Designing a nanobody against a halobacterial DUF3368 protein

Our target is a DUF3368 domain-containing protein from Halobacteria: MGDDNLIVADTSPLLNLALIDRLEFVRNQFSTVEVPEQVWTELMDGVNGVETLRTAHNDGVLEIVPVEKTPLFEEFRRNLDVGEAATLAYAIDTNADLVLLDERDARQTARRHGLEMTGVIGILLREFGGEPDALRTELDRLRSAGFWISESLYETAIERARN

Our starting nanobody, numbered sequentially along its chain, is: EVQLVESGGGLVQPGGSLTLSCAASGFLFFLYDMAWYRQAPGKKRELVAGIFSNGSTSYMDSVKGRFTISRDNAKNSVYLQMNSLRAEDTAVYYCARMLDIDDEEEEPEHWGQGTLVTVSS

A model of the two together, with the target as the first chain:
């Protein structure tokens, strides 16, 4: 693992890992991720997963960072929510090595700006590569927690883990 | 910025061995699944072996038991040990970084330049 990697996280990957009790995968894969203040506010406004997320912050896995409302942030706010806009603006400003993102429009914007990214399914696949039955269990837990996964993506992820 | 550089190809007799290396840079190597592909003259590129970020491996049927893929995250490198080489293994071998699962593309976007392996008596 690199000691100086800068990884910035949006709401969805963190929330969903917390909801299925797999937030330890963040420590396992990334050690520490930076969380824009706007994203943290969204996470703390939730009903479930709050204590798990607060524990990860207290343990130093999640580091909360301020993000200013720059012209770039305001441009992203035209079609992205406040957490996503903060995440992308901060990631570009700091030249982040990786961004944790699930939402399609946010991912497309990140790609246009040359940012590397992964999402909650990618994090699970990294833990369960070579173990398709175990991955299936975790994807079912995500669905039960409210994360939408198309049938095509679900089966693609399982097949990726098999091979 | 992503760079993959293969080496280790050459001419070898049937039954011989070669080790291919792939040096990676420009990304967080340890987070990515990596693969070796090959393309023989007149054939489509095919997946030979894959290695997950967690170290698990997969192989095409015709190379199982003869080829071994491995990675060294400290050196940002992927290796392919090829034993008991056969004429049909003759191809240009490519190192590839696999796409994130959430991307729409199914084939890698980042490839090395390739290294030629020729198995001939």
């Amino acid at each position: 693992m690199g000691d100086d990697n800068l990884i910035v996280a949006d709401t969805s990957p963190l929330l969903n890992l917390a909801l299925i009790d797999r937030l330890e995968f963040v420590r396992n894969q990334f050690s520490t991720v930076e969380v824009p203040e706007q994203v943290w506010t969204e996470l703390m406004d939730g009903v479930n997963g709050v204590e798990t997320l607060r524990t990860a912050h207290n343990d130093g896995v999640l580091e909360i960072v301020p993000v200013e409302k720059t012209p770039l942030f305001e441009e992203f706010r035209r079609n992205l929510d406040v957490g996503e806009a903060a995440t992308l603006a901060y990631a570009i400003d700091t030249n982040a090595d990786l961004v944790l993102l699930d939402e399609r429009d946010a991912r497309q914007t990140a790609r246009r700006h040359g940012l590397e990214m992964t999402g909650v399914i990618g994090i699970l696949l990294r833990e369960f590569g070579g173990e398709p039955d175990a991955l299936r269990t975790e994807l079912d837990r995500l669905r039960s927690a409210g994360f939408w996964i198309s049938e095509s993506l679900y089966e693609t992820a399982i097949e990726r883990a098999r091979n | 910025e992503v760079q993959l550089v293969e080496s280790g190809g050459g001419l070898v007799q049937p039954g011989g061995s070669l080790t291919l290396s792939c040096a990676a840079s420009g990304f967080l190597f340890f987070l990515y699944d990596m693969a070796w592909y090959r393309q023989a003259p007149g054939k489509k590129r095919e997946l030979v072996a894959g290695i997950f970020s967690n170290g698990s491996t997969s192989y095409m049927d015709s190379v199982k038991g003869r080829f071994t893929i491995s990675r060294d995250n400290a050196k940002n490198s992927v290796y392919l040990q090829m034993n008991s080489l056969r004429a049909e293994d003759t191809a240009v071998y490519y190192c590839a970084r696999m796409l994130d699962i959430d991307d729409e593309e199914e084939e890698p976007e980042h490839w090395g330049q390739g290294t030629l392996v020729t198995v001939s008596s």

Every structure and binding effect here is inferred by computation, not observed in an experiment.

If we introduce D100Q+I101V in the binder's CDR3, we see tighter predicted binding. D100 pairs with target R107 and hydrogen-bonds to target T118, whereas Q100 bonds to target R126. At 101, valine keeps much of isoleucine's seat on the target helices, against L125, T156, A157 and R160. Binder D33 also gains a salt bridge to target R160. We can't credit either swap alone, and both go into the running best.

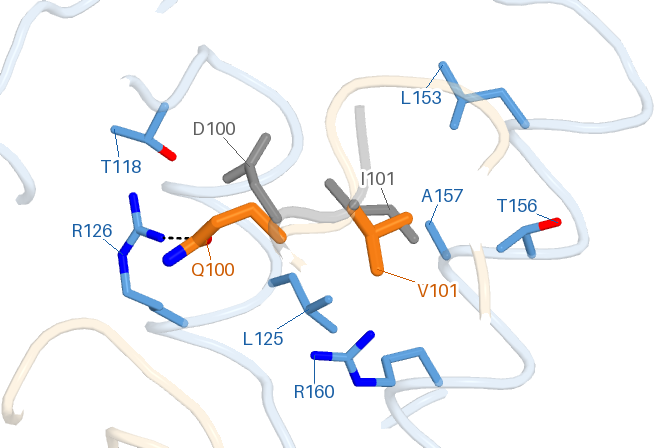
D100Q+I101V is shown near target T118, L125, R126 and R160, with old side chains gray, new ones orange and target residues blue. In every panel, a dashed line is a polar contact in that particular model; the text counts only contacts that most of the models share.

Against the target, the S58Q variant is predicted to perform far worse than the running best. This CDR2 serine hydrogen-bonds to the backbone of N163, the target's terminal residue. Glutamine may be too long for that spot, but the design gives no reliable pose to check. We keep serine.

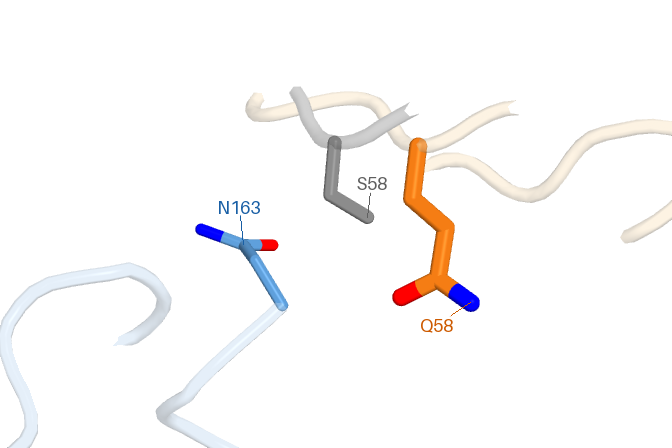
S58Q is shown beside target N163.

Here's the takeaway for L28F, in CDR1: modelled binding deteriorates. Leucine rests against target D97 and L98. The ring keeps L98, reaches target N5 and I7, and comes with a backbone hydrogen bond to target E116. But binder L31, N54 and M98 each lose a contact, so accommodating the extra bulk may disturb the fit elsewhere. Leucine stays.

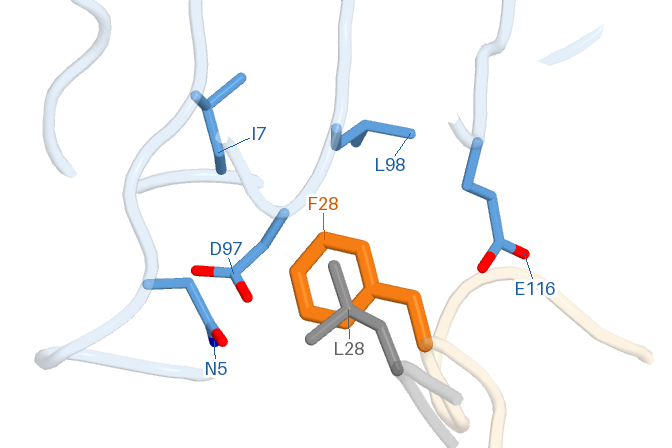
L28F is shown among target N5, I7, D97, L98 and E116.

If we introduce D102F in CDR3, predicted binding loosens. The binder's aspartate sits near a like charge, the target's own D102, yet it hydrogen-bonds to target T118 and the backbone of G119 and G122. Phenylalanine lies against target R107, M117 and T118, but its ring cannot replace those bonds, which probably explains the loss. We keep aspartate.

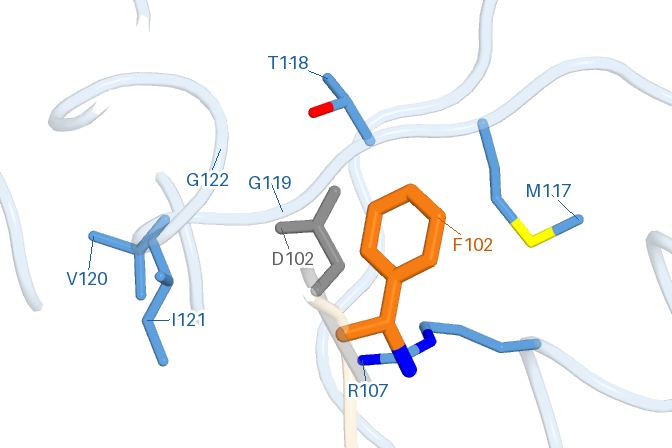
D102F is shown with target R107 and the stretch from M117 to G122.

The S56Y+V101Y design is expected to perform on par with the running best. In CDR2, Y56 trades serine's bond to the target G129 backbone for contact along G129, G130 and E131. In CDR3, Y101 still touches target T156 and R160 but leaves L125 and A157. Gains and losses may cancel, and we carry neither swap forward.

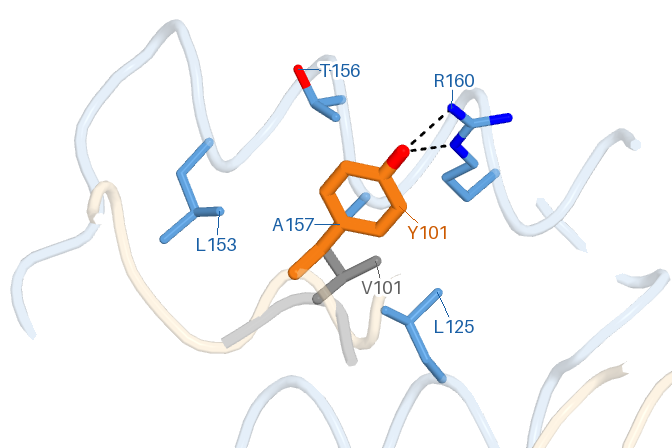
V101Y is shown against target L125, L153, T156, A157 and R160.

Here's the takeaway for N54V: computed binding deteriorates sharply. This CDR2 asparagine hydrogen-bonds to the target backbone at E127 and G129. Valine touches target R126 and G129 but has no polar group to offer, and nearby binder F52 loses contacts too. The amide seems to anchor this loop, so it stays.

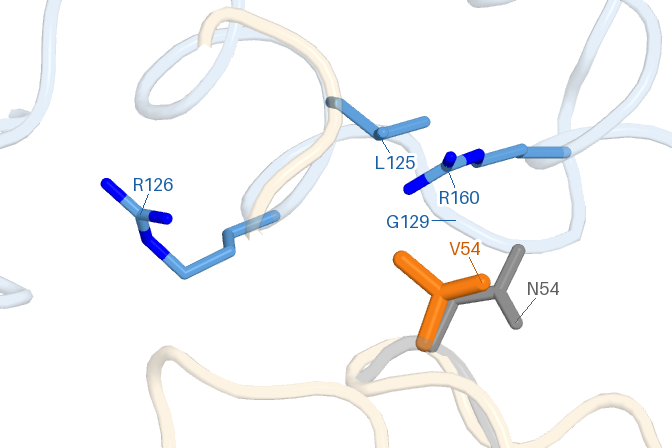
N54V is shown near target R126 and G129, with the old binder overlaid on the new pose.

If we introduce P108E in CDR3, the prediction is tighter binding. Neither residue makes a lasting contact with the target, and binder L31 and M98 each lose one, so the contacts don't explain the gain. Loop flexibility or overall charge might play a part. E108 joins the running best.

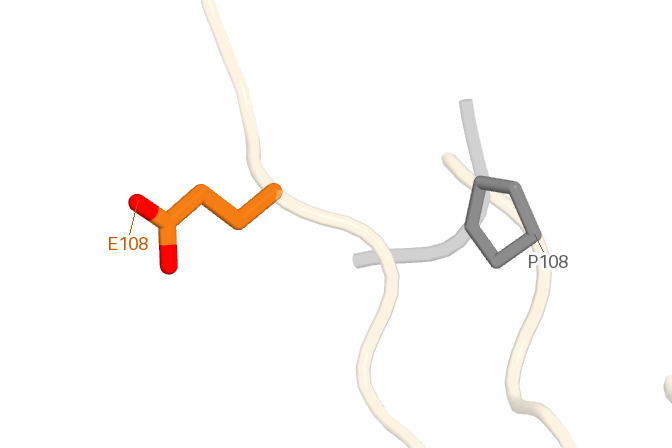
P108E is shown with the old binder overlaid on the new pose and no target residue close enough to draw.

Against the target, the F30Y variant is predicted to match the running best. The CDR1 phenylalanine only grazes target N5 and Q29, while tyrosine hydrogen-bonds to the Q29 backbone. Elsewhere, the losses include a salt bridge from binder E105 to target R111, which may offset the new bond. We stay with phenylalanine.

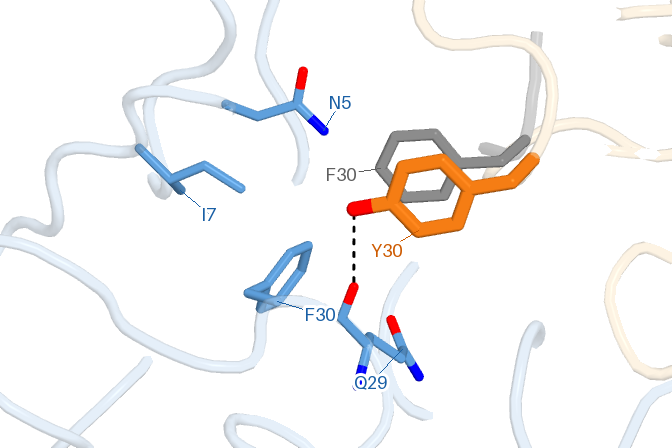
The binder's F30Y is shown beside target N5, I7, Q29 and F30.

The takeaway for T57V is that modelled binding holds steady. This CDR2 position makes no persistent target contact before or after, so exchanging a hydroxyl for a methyl plausibly matters little. We leave threonine in place.

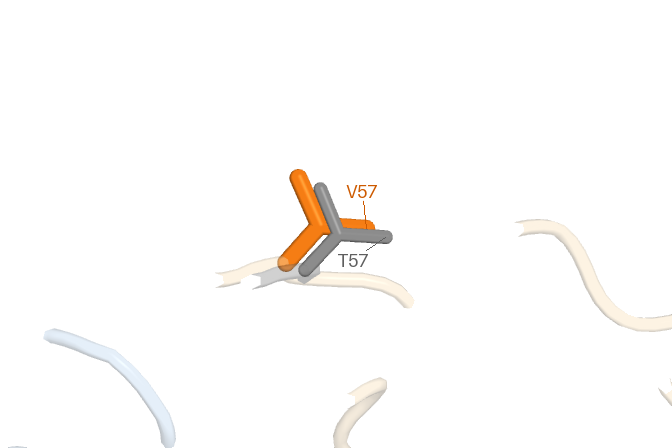
T57V is shown with no target residue near enough to include.

If we introduce F52D in CDR2, we see much looser predicted binding. Phenylalanine lies across target G129, G130, R160 and A161, while the aspartate design has no dependable pose. An acid near an arginine sounds attractive, but this spot appears to need nonpolar bulk. The running best is unchanged.

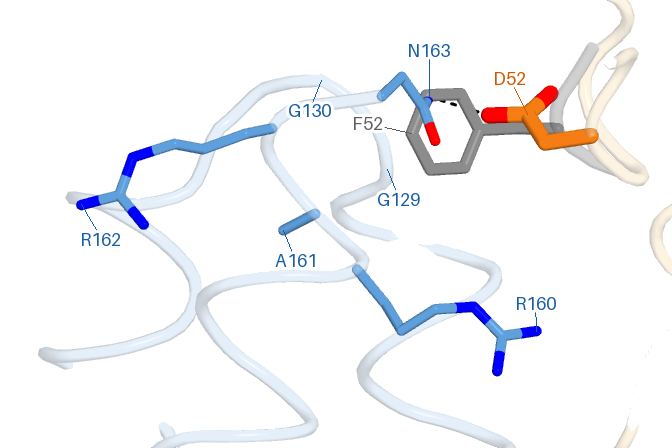
F52D is shown with target G129, G130 and R160 through N163.

The F52V+S53D design is computed to perform far worse than the running best. D53 turns serine's simple contact with target R126 into a salt bridge, but V52 gives up the ring's contacts and merely brushes target N163. Binder N54 and S56 also lose their bonds to the target G129 backbone. Valine may be too short to seat CDR2, though we can't separate the swaps. We take neither.

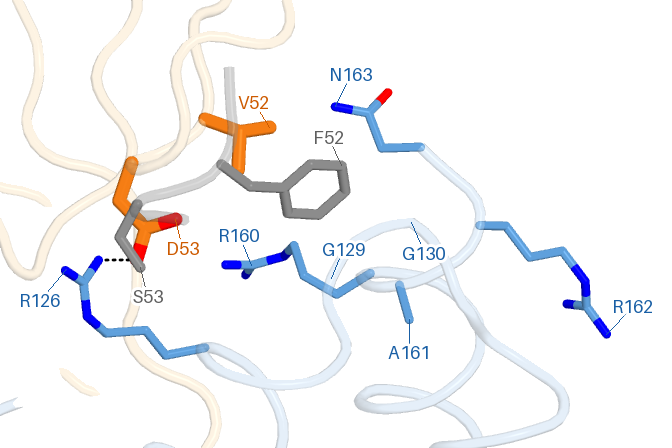
F52V+S53D is shown near target R126, G129, R160 and N163.

Here's the takeaway for L31K+S56L: predicted binding deteriorates badly. In CDR1, lysine keeps leucine's contacts with target L98, E116 and R126, adding a salt bridge to E116 and a bond to the M117 backbone. However, it puts a positive charge beside R126. In CDR2, L56 touches target E131 and loses serine's bond to G129. That bond also disappears in the tolerated S56Y+V101Y design, so charge repulsion is a reasonable suspect, but an unproven one. Both swaps are dropped.

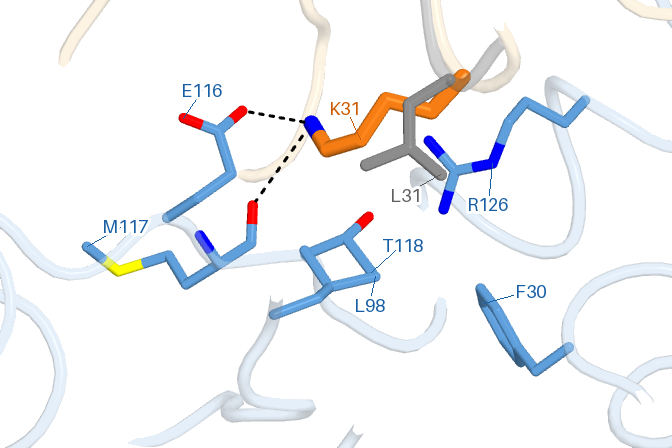
L31K is shown among target L98, E116, M117 and R126.

If we introduce F52L+D102E, modelled binding tightens. Leucine keeps the ring's contacts with target G129 and R160 and reaches N163, which fits a need for a sizeable nonpolar side chain. Glutamate loses aspartate's salt bridge to target R107 and its bonds to T118 and G119, but still bonds to the G122 backbone. Binder L28 and S56 gain backbone hydrogen bonds to target E116 and N163, respectively. We can't tell which swap helps, and both go forward.

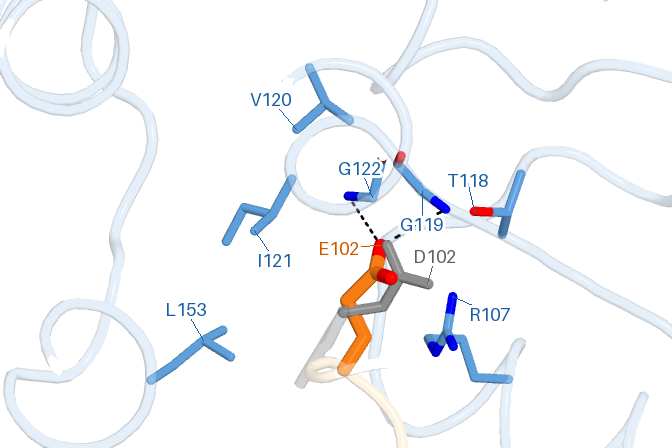
D102E is shown with target R107, T118, G119, I121 and G122.

Against the target, the L99P variant is predicted to outperform the running best. Leucine and proline make the same backbone hydrogen bond to target R160, so we look to the CDR3 neighbours. Binder Q100 gains a bond to target R126, and binder E102 gains one to the target I121 backbone. Proline may hold the loop in a shape that suits them. We keep it.

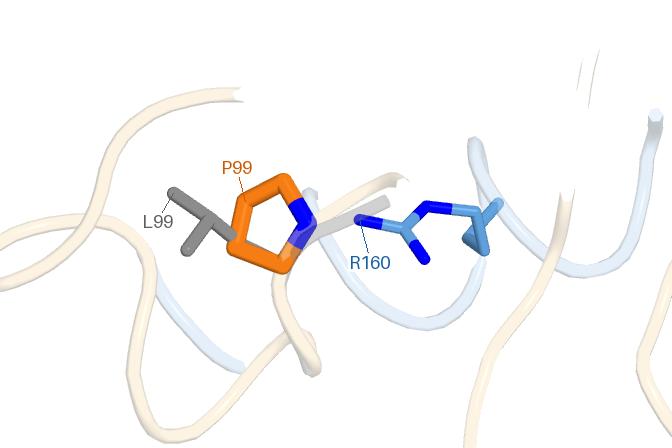
L99P is shown beside target R160.

The takeaway for F27N+L52D is that computed binding deteriorates greatly. In CDR1, N27 replaces a glancing contact at target E116 with a hydrogen bond to target D97. In CDR2, D52 loses leucine's contact with target R160 and only skims G129, G130 and N163. This echoes F52D, although the swap at 27 may contribute too. Neither is kept.

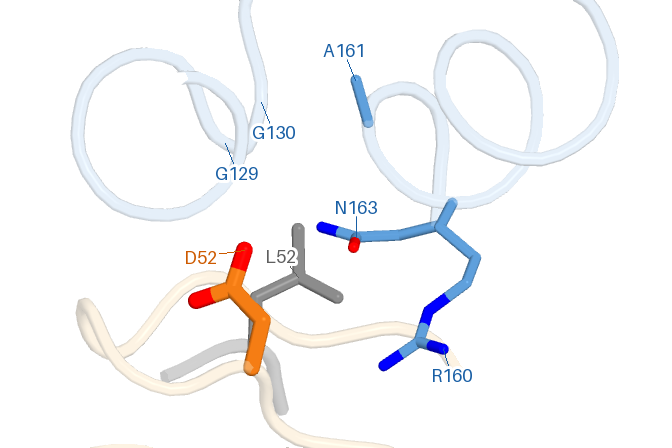
L52D is shown with target G129, G130, R160, A161 and N163.

Our best design overall therefore carries F52L+L99P+D100Q+I101V+D102E+P108E, and it is predicted to bind far better than the start, with a confidently modelled interface. Its sequence is: EVQLVESGGGLVQPGGSLTLSCAASGFLFFLYDMAWYRQAPGKKRELVAGILSNGSTSYMDSVKGRFTISRDNAKNSVYLQMNSLRAEDTAVYYCARMPQVEDEEEEEEHWGQGTLVTVSS

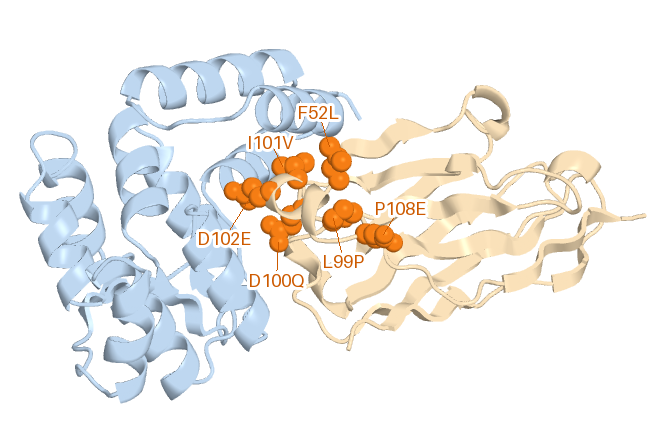
The final complex is shown with the target pale blue, the binder pale orange and the side chains that differ from the start as orange spheres.

So what does this target want? In CDR1, the predictions favor leucines at 28 and 31 against target L98 and E116, with binder Y32 bonding to E116 and binder D33 pairing with target R160. In CDR2, they favor leucine or phenylalanine at 52, supported by small polar residues that bond to the target backbone: asparagine at 54 for G129 and serine at 58 for N163.

In CDR3, they favor proline at 99, a hydrogen-bonding glutamine at 100, a compact hydrophobic residue at 101 against the target helices, and an acid at 102 that meets the target backbone from G119 to G122. Binder D103 and E104 pair with target arginines, and glutamate at 108 helps without a steady contact.

The predictions argue against aspartate at 52, valine at 54, glutamine at 58 and phenylalanine at 28 or 102, and less certainly against valine at 52 and lysine at 31. Above all, they favor preserving the nonpolar contact at 52 and the bonds to the target backbone over adding an isolated salt bridge.